# Side-chain substitutions in a minibinder against an Alcanivorax DUF2218 protein

The target is a DUF2218 domain-containing protein from Alcanivorax.

Target sequence: MFTTSATILTEQGQRLITRLGRHWGHKFDVTLSETELYIPFSATSHSRLTLNEGGLTAQISAAEPERLSTLKQVLTDHLQRFAKDQTLVFPWSD

Starting minibinder: SIKKQIKEVEKKIDKADKEFTKEFRKAYPGIITKNPFKAFSMMIPPAALYAENLSGFSPEQQKLIKIDQELDKLWNELLDLQEELAAQ

Co-folded model of the target and the binder:
Amino acid sequence: MFTTSATILTEQGQRLITRLGRHWGHKFDVTLSETELYIPFSATSHSRLTLNEGGLTAQISAAEPERLSTLKQVLTDHLQRFAKDQTLVFPWSD
Amino acid sequence: SIKKQIKEVEKKIDKADKEFTKEFRKAYPGIITKNPFKAFSMMIPPAALYAENLSGFSPEQQKLIKIDQELDKLWNELLDLQEELAAQ
Repeated sequence: MFTTSATILTEQGQRLITRLGRHWGHKFDVTLSETELYIPFSATSHSRLTLNEGGLTAQISAAEPERLSTLKQVLTDHLQRFAKDQTLVFPWSD
Repeated sequence: SIKKQIKEVEKKIDKADKEFTKEFRKAYPGIITKNPFKAFSMMIPPAALYAENLSGFSPEQQKLIKIDQELDKLWNELLDLQEELAAQ
């Protein structure tokens, strides 16, 4: 299992995880709470986005490194597209 | 109006949803599911749903991926319109 995380500095954290959960809820069995979004992309890959004081932390796990790399790109692109008037920085740990 | 635009996007989503279901049943006739989108999403890498070059996939998979890509755009449009309506 390959993992990575990024802590994104933003004041839009709640809005971003809500929008992302609505966006993908028809396709994946997402779980959304006030502070966390869980996205099961497949049997072997998922993401968890958790709110914190400075913004949000995105964690991604996948069984293969190519899938991890792709999911980083997919998640980055969606969150950046949803952000209003802010360029987000994604410091992936891997 | 924003409400009219929402209805038009919802109609396009419904049409694409029905087309996806029809094409999924053609591509995977042995799979019985009430949610072909979730079943298909479990079968392929999520990145394929956003790729421009689909040459590594079968023709049946390419067709399903293209419909899914259209649905991704339509859902994004719907959510934009719903946010605009709420801001009025």

All structures and effects on binding described here are computed predictions, not experimental measurements.

## L79Y

The substitution L79Y is predicted to be helpful. Leu79, in the binder's third helix, lies against the target's Arg19, Arg22 and His23. Tyrosine keeps all three neighbors and also reaches target His26, forming a hydrogen bond with it. The gain plausibly comes from combining a broad packing surface with a polar tip, which leucine lacks. This variant becomes the running best.

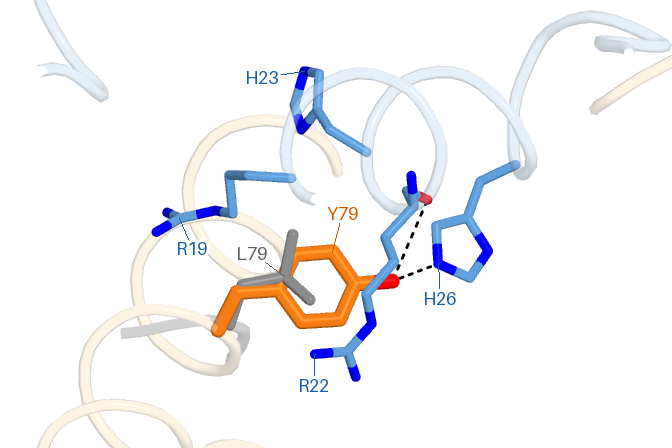
L79Y beside target Arg19, Arg22, His23 and His26, with the old side chain in gray, the new one in orange and target residues in blue. In every panel, a dashed line is a polar contact in that particular model; only those that persist from model to model count as bonds in the text.

## K38Y/M42Y

Two substitutions in the second helix, K38Y/M42Y, rank far lower than the running best. Binder Lys38 forms a salt bridge with target Asp29 and a hydrogen bond to the backbone of Gly25, while binder Met42 rests against the target's Phe28 and Ser42. With both tyrosines present, the binder cannot be placed reliably. Lost charge pairing or added bulk could be responsible, and both substitutions are dropped.

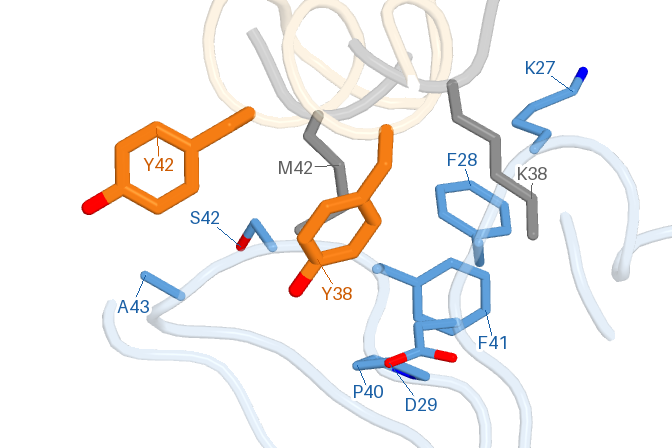
K38Y/M42Y with target Lys27, Phe28, Asp29, Phe41 and Ser42.

## W75R/Q82W

W75R/Q82W, in the third helix, is expected to reduce affinity sharply. Arginine still touches target His26, as binder Trp75 does, but brings positive charge toward an already basic surface. Tryptophan at binder position 82 gives up glutamine's hydrogen bond to target Arg22 and finds no lasting partner. Either change could contribute, and neither is kept.

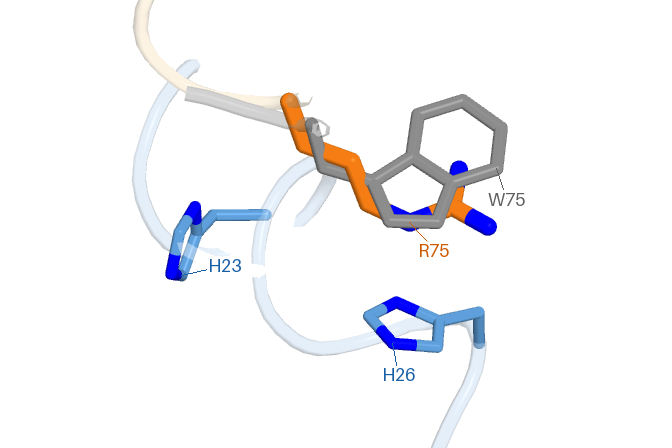
W75R near target His23 and His26.

## M42L

On its own, M42L is predicted to be highly damaging. Methionine at this second-helix position touches the target's Phe28 and Ser42, whereas leucine holds no consistent contact with the target. Both are hydrophobic, so shape is the likely difference: the longer, unbranched methionine may reach a surface that leucine cannot. Met42 stays.

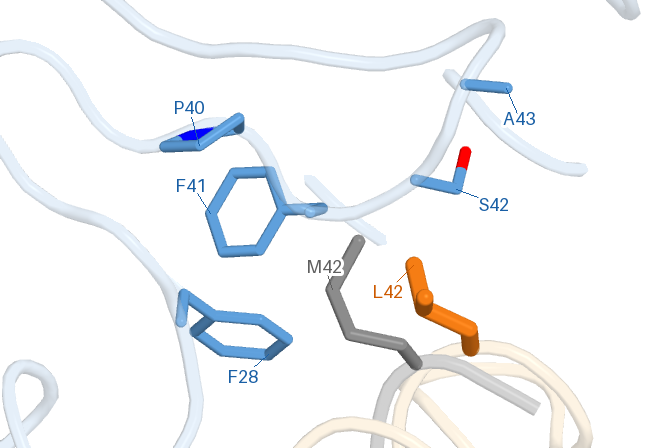
M42L with target Phe28, Pro40, Phe41, Ser42 and Ala43.

## S41W/N76H

The variant S41W/N76H ranks much lower and is set aside. In the running best, binder Ser41 in the second helix sits against target Lys27, and binder Asn76 in the third makes hydrogen bonds with target Arg19 and His23. The variant has no dependable binding arrangement. Both new side chains are larger, so crowding is possible, but their effects cannot be separated.

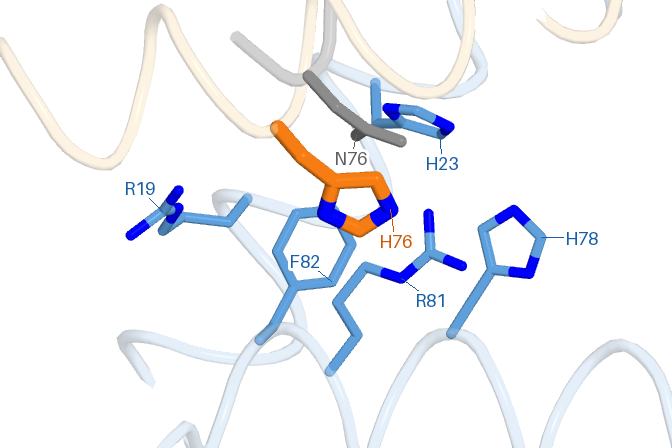
N76H among target Arg19, His23, His78, Arg81 and Phe82.

## Y79R

A large drop in affinity is expected for Y79R. Binder Tyr79 lies along target Arg19 and Arg22 and hydrogen-bonds to His26; with arginine in its place, the position of the whole binder becomes uncertain. Placing a positive charge beside two target arginines probably adds repulsion to the loss of the ring. Tyrosine is retained.

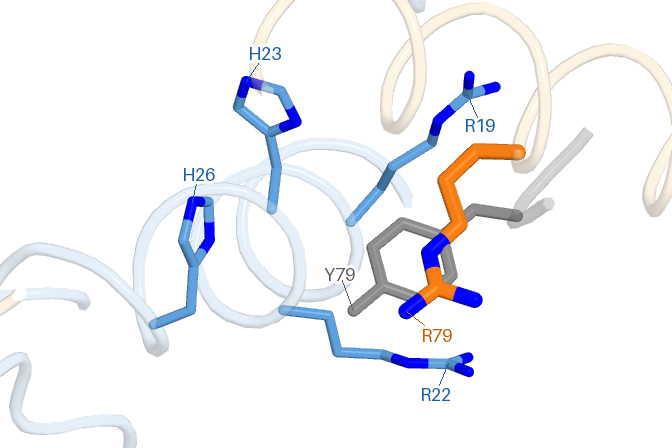
Y79R beside target Arg19, Arg22, His23 and His26.

## N76Y

N76Y is predicted to be very harmful. Tyrosine trades the hydrogen bonds from binder Asn76 to target Arg19 and His23 for packing against His23, His78, Arg81 and Phe82, plus a hydrogen bond to His78. Elsewhere, binder Lys38 loses its contacts with target Gly25 and His26. The large ring may shift the binder at the expense of other interactions, so Asn76 is kept.

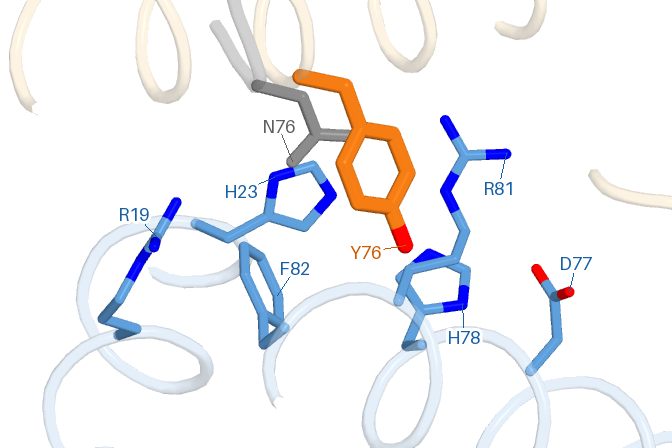
N76Y with target Arg19, His23, His78, Arg81 and Phe82.

## Y50W

With Y50W, the design ranks lower. Tyr50, in a binder loop, hydrogen-bonds to target Trp24 and Lys27 and touches Val74 and His78. Tryptophan extends the packing to the target's Trp24, Phe28 and Phe41 but loses both hydrogen bonds, and binder Pro46 leaves target Leu71. The added aromatic surface apparently does not repay these losses, and the running best is unchanged.

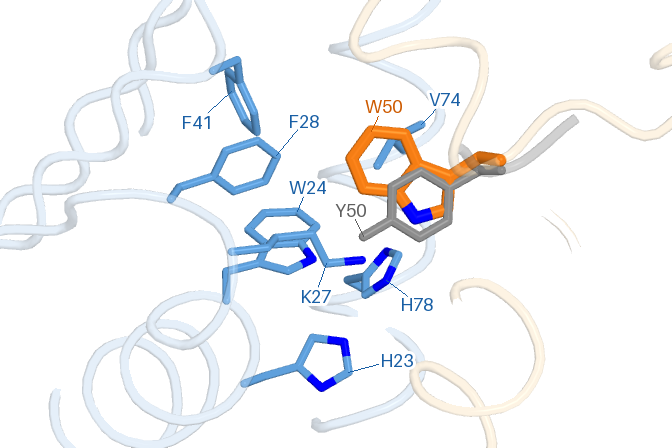
Y50W with target Trp24, Lys27, Phe28, Phe41, Val74 and His78.

## D72E

The conservative substitution D72E is expected to reduce affinity. Binder Asp72, in the third helix, forms a hydrogen bond with target His23 and a salt bridge with Lys27. Glutamate preserves both and adds some packing, so the contacts do not explain the decline. Aspartate remains in place.

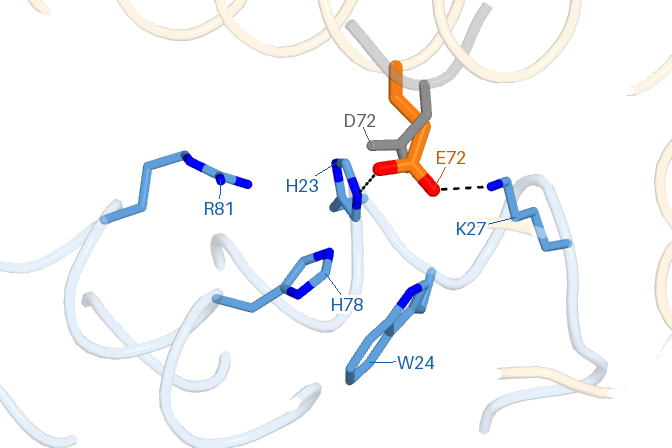
D72E near target His23, Trp24, Lys27, His78 and Arg81.

## L49Y/D80W

Together, L49Y/D80W are predicted to be strongly damaging. In the binder's loop, Leu49 only grazes target Phe28, and tyrosine settles against Lys27 instead. In the third helix, Asp80 forms a salt bridge with target Arg19, which tryptophan exchanges for packing against the target's Phe82 and Lys84. The lost charge pair is a plausible cause, although neither substitution is tested alone. Both are discarded.

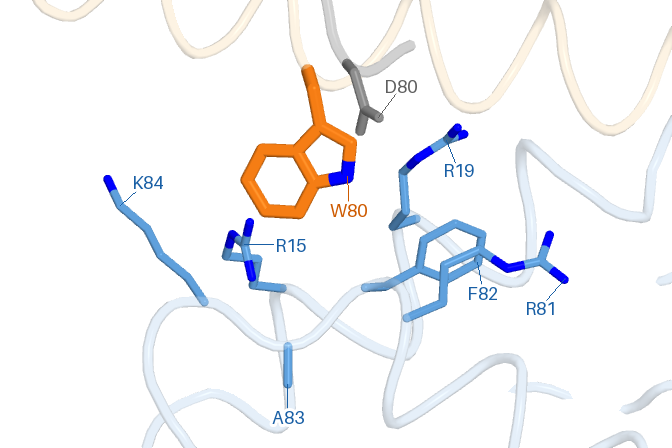
D80W with target Arg15, Arg19, Arg81, Phe82 and Lys84.

## D72V/Y79Q

D72V/Y79Q falls far below the running best in rank. Valine cannot reproduce the interactions of binder Asp72 with target His23 and Lys27, and glutamine lacks the ring that binder Tyr79 lays against target Arg19 and Arg22. No trustworthy complex emerges, perhaps because two attachment points on the third helix are altered at once. The pair is not carried forward.

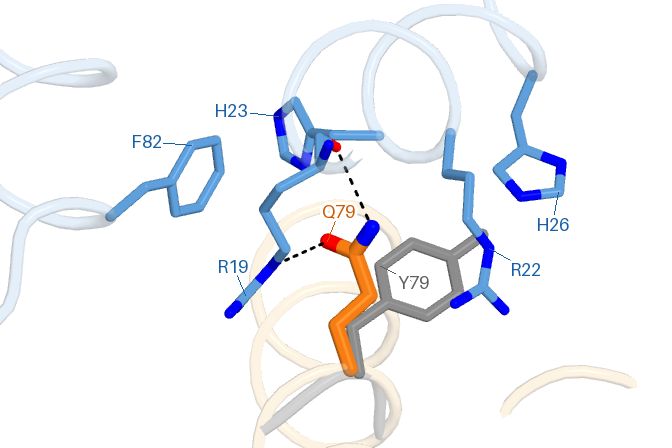
Y79Q with target Arg19, Arg22, His23, His26 and Phe82.

## F37R/Y50E

The combination F37R/Y50E is predicted to be advantageous. Phe37, in the binder's second helix, touches target His26 and Lys27; arginine keeps only the Lys27 contact and brings like charges close together. In the loop, glutamate gives up the hydrogen bonds of binder Tyr50 to target Trp24 and Lys27, but gains one to His78 and a salt bridge with Arg81. That charge pair is an appealing explanation, though the credit cannot be assigned to either substitution. Both enter the running best.

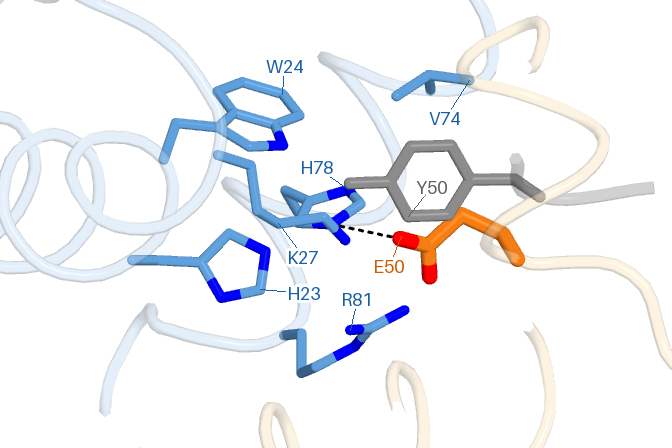
Y50E with target Trp24, Lys27, Val74, His78 and Arg81.

## Y79L

Restoring the original leucine with Y79L is expected to reduce affinity greatly. Leucine still lies against target Arg19 and Arg22 and also touches His23, but the hydrogen bond to His26 disappears. Binder Met42 and Glu50 lose interactions as well. This agrees with the first variant and suggests that tyrosine's ring and hydroxyl help seat the binder. Tyr79 stays.

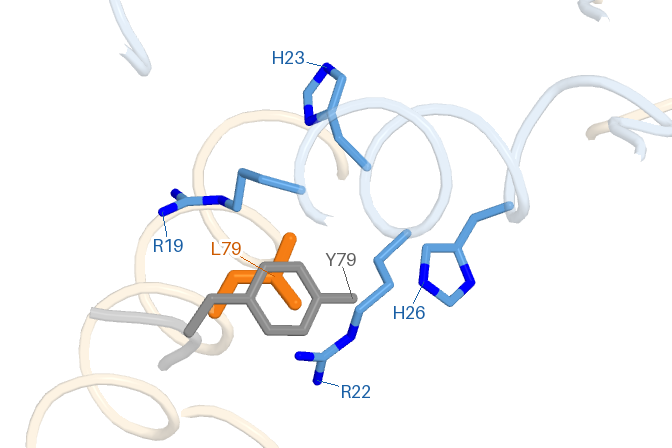
Y79L beside target Arg19, Arg22, His23 and His26.

## L49F/N76D

L49F/N76D ranks higher than the running best. Binder Leu49 makes only a glancing contact, here with target Lys27, whereas phenylalanine fits against Trp24, Lys27 and Phe28. Aspartate at binder position 76 replaces asparagine's hydrogen bond to target Arg19 with one to His23, adds a salt bridge with Arg81 and stays against the target's Phe82. Better aromatic packing and a new charge pair with almost no added bulk could both contribute. This variant becomes the running best.

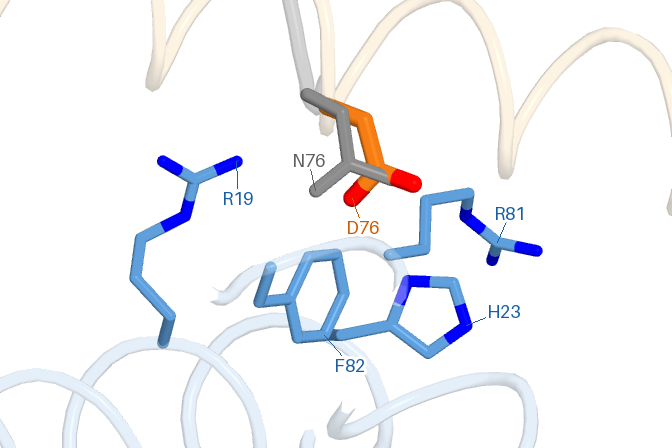
N76D with target Arg19, His23, Arg81 and Phe82.

## S41N/E50L

The pair S41N/E50L is predicted to be harmful. Asparagine at binder position 41 touches the same target residues as serine, Lys27 and Phe28. Leucine at binder position 50 loses glutamate's salt bridge with target Arg81 and lies against Thr70, Gln73 and Val74 instead. The result fits a preference for a polar partner at position 50, although asparagine may share the responsibility. Neither substitution is adopted.

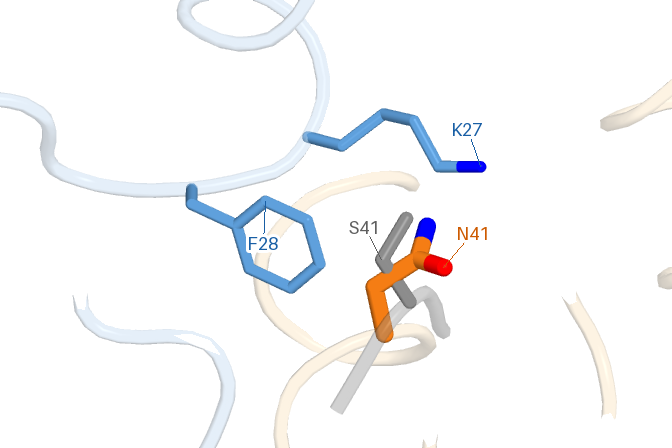
S41N next to target Lys27 and Phe28.

## P46A

Lower affinity is expected with P46A. Pro46, in the binder's loop, rests against target Arg67 and Leu71, while the smaller alanine only brushes the target's Phe41 and Leu71. Binder Phe49 also loses contact with target Trp24 and Phe28. Proline may therefore both fill space and hold the loop in a useful shape, and it is retained.

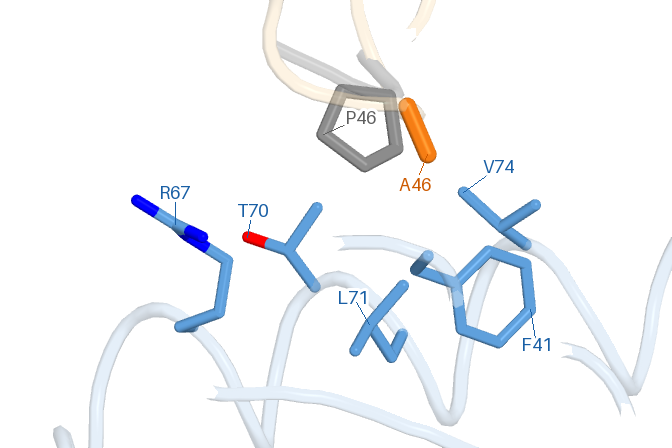
P46A with target Phe41, Arg67, Thr70, Leu71 and Val74.

## Q82H

Q82H is predicted to be severely damaging. Binder Gln82, late in the third helix, hydrogen-bonds to target Arg22, whereas histidine makes no persistent contact. Tryptophan also fails to engage the target from this position, suggesting that a flexible amide meets the arginine more readily than a rigid ring does. Glutamine is kept.

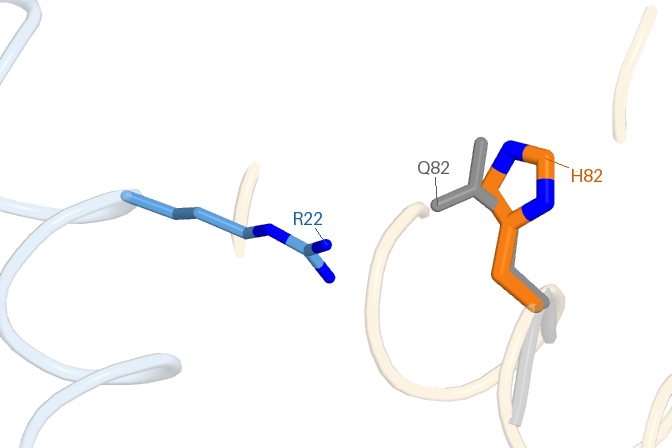
Q82H near target Arg22.

## D68Q/Y79D

The variant D68Q/Y79D ranks far lower. Glutamine still touches target Lys27 but lacks the salt bridge made by Asp68 of the binder's third helix. Aspartate at binder position 79 gains a salt bridge with target Arg22 while losing tyrosine's hydrogen bond to His26. The new charge pair apparently cannot offset the combined losses, and both substitutions are rejected.

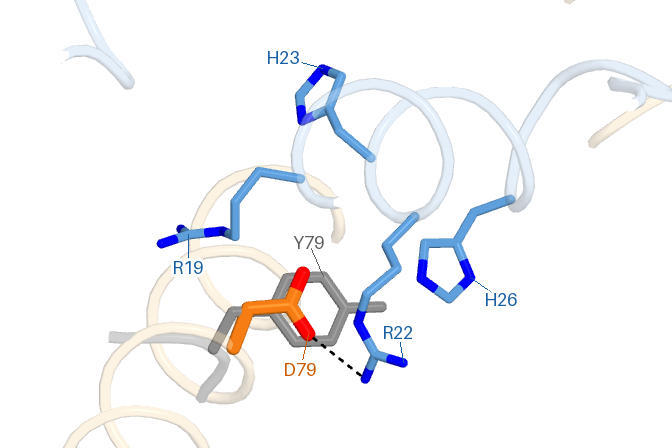
Y79D beside target Arg19, Arg22, His23 and His26.

## The resulting design

The best design overall carries F37R/L49F/Y50E/N76D/L79Y. It ranks far higher than the starting minibinder, and its interface is predicted with confidence.

Final sequence: SIKKQIKEVEKKIDKADKEFTKEFRKAYPGIITKNPRKAFSMMIPPAAFEAENLSGFSPEQQKLIKIDQELDKLWDELYDLQEELAAQ

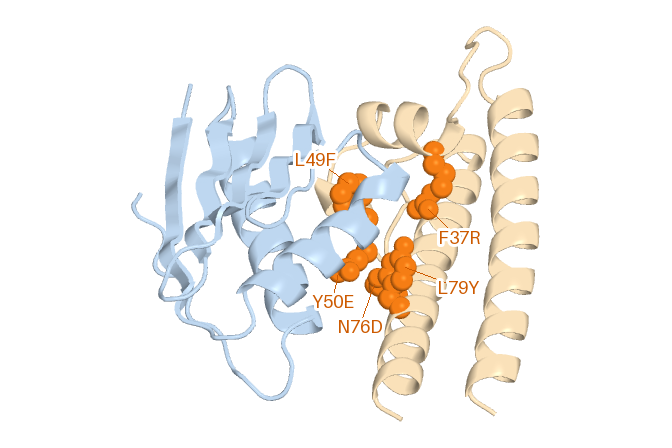
The whole final complex, with the target in pale blue, the binder in pale orange and side chains that differ from the start as orange spheres.

## What this target wants from a binder

The predictions favor acidic side chains facing the target's basic surface. Binder Asp68 and Asp72 pair with target Lys27, Glu50 and Asp76 with Arg81, Asp80 with Arg19, and Glu83 with Arg15, Arg19 and Lys84. Binder Lys38 supplies the opposite charge for target Asp29.

The clearest single preferences are for tyrosine at binder position 79, reaching target His26; glutamine at 82, meeting target Arg22; methionine at 42, against target Phe28; and proline at 46, against target Arg67 and Leu71. Binder Trp75 and Phe49 add aromatic packing, against target His26 and Trp24 respectively. Support for Arg37, Phe49, Glu50 and Asp76 in the binder comes only from paired substitutions.

The predictions disfavor positive charge at binder position 79, bulky rings in place of the polar contacts at 76 and 82, and variants that remove established salt bridges. Even conservative substitutions such as M42L and D72E are expected to reduce affinity, so length and shape appear to matter alongside charge and hydrophobicity.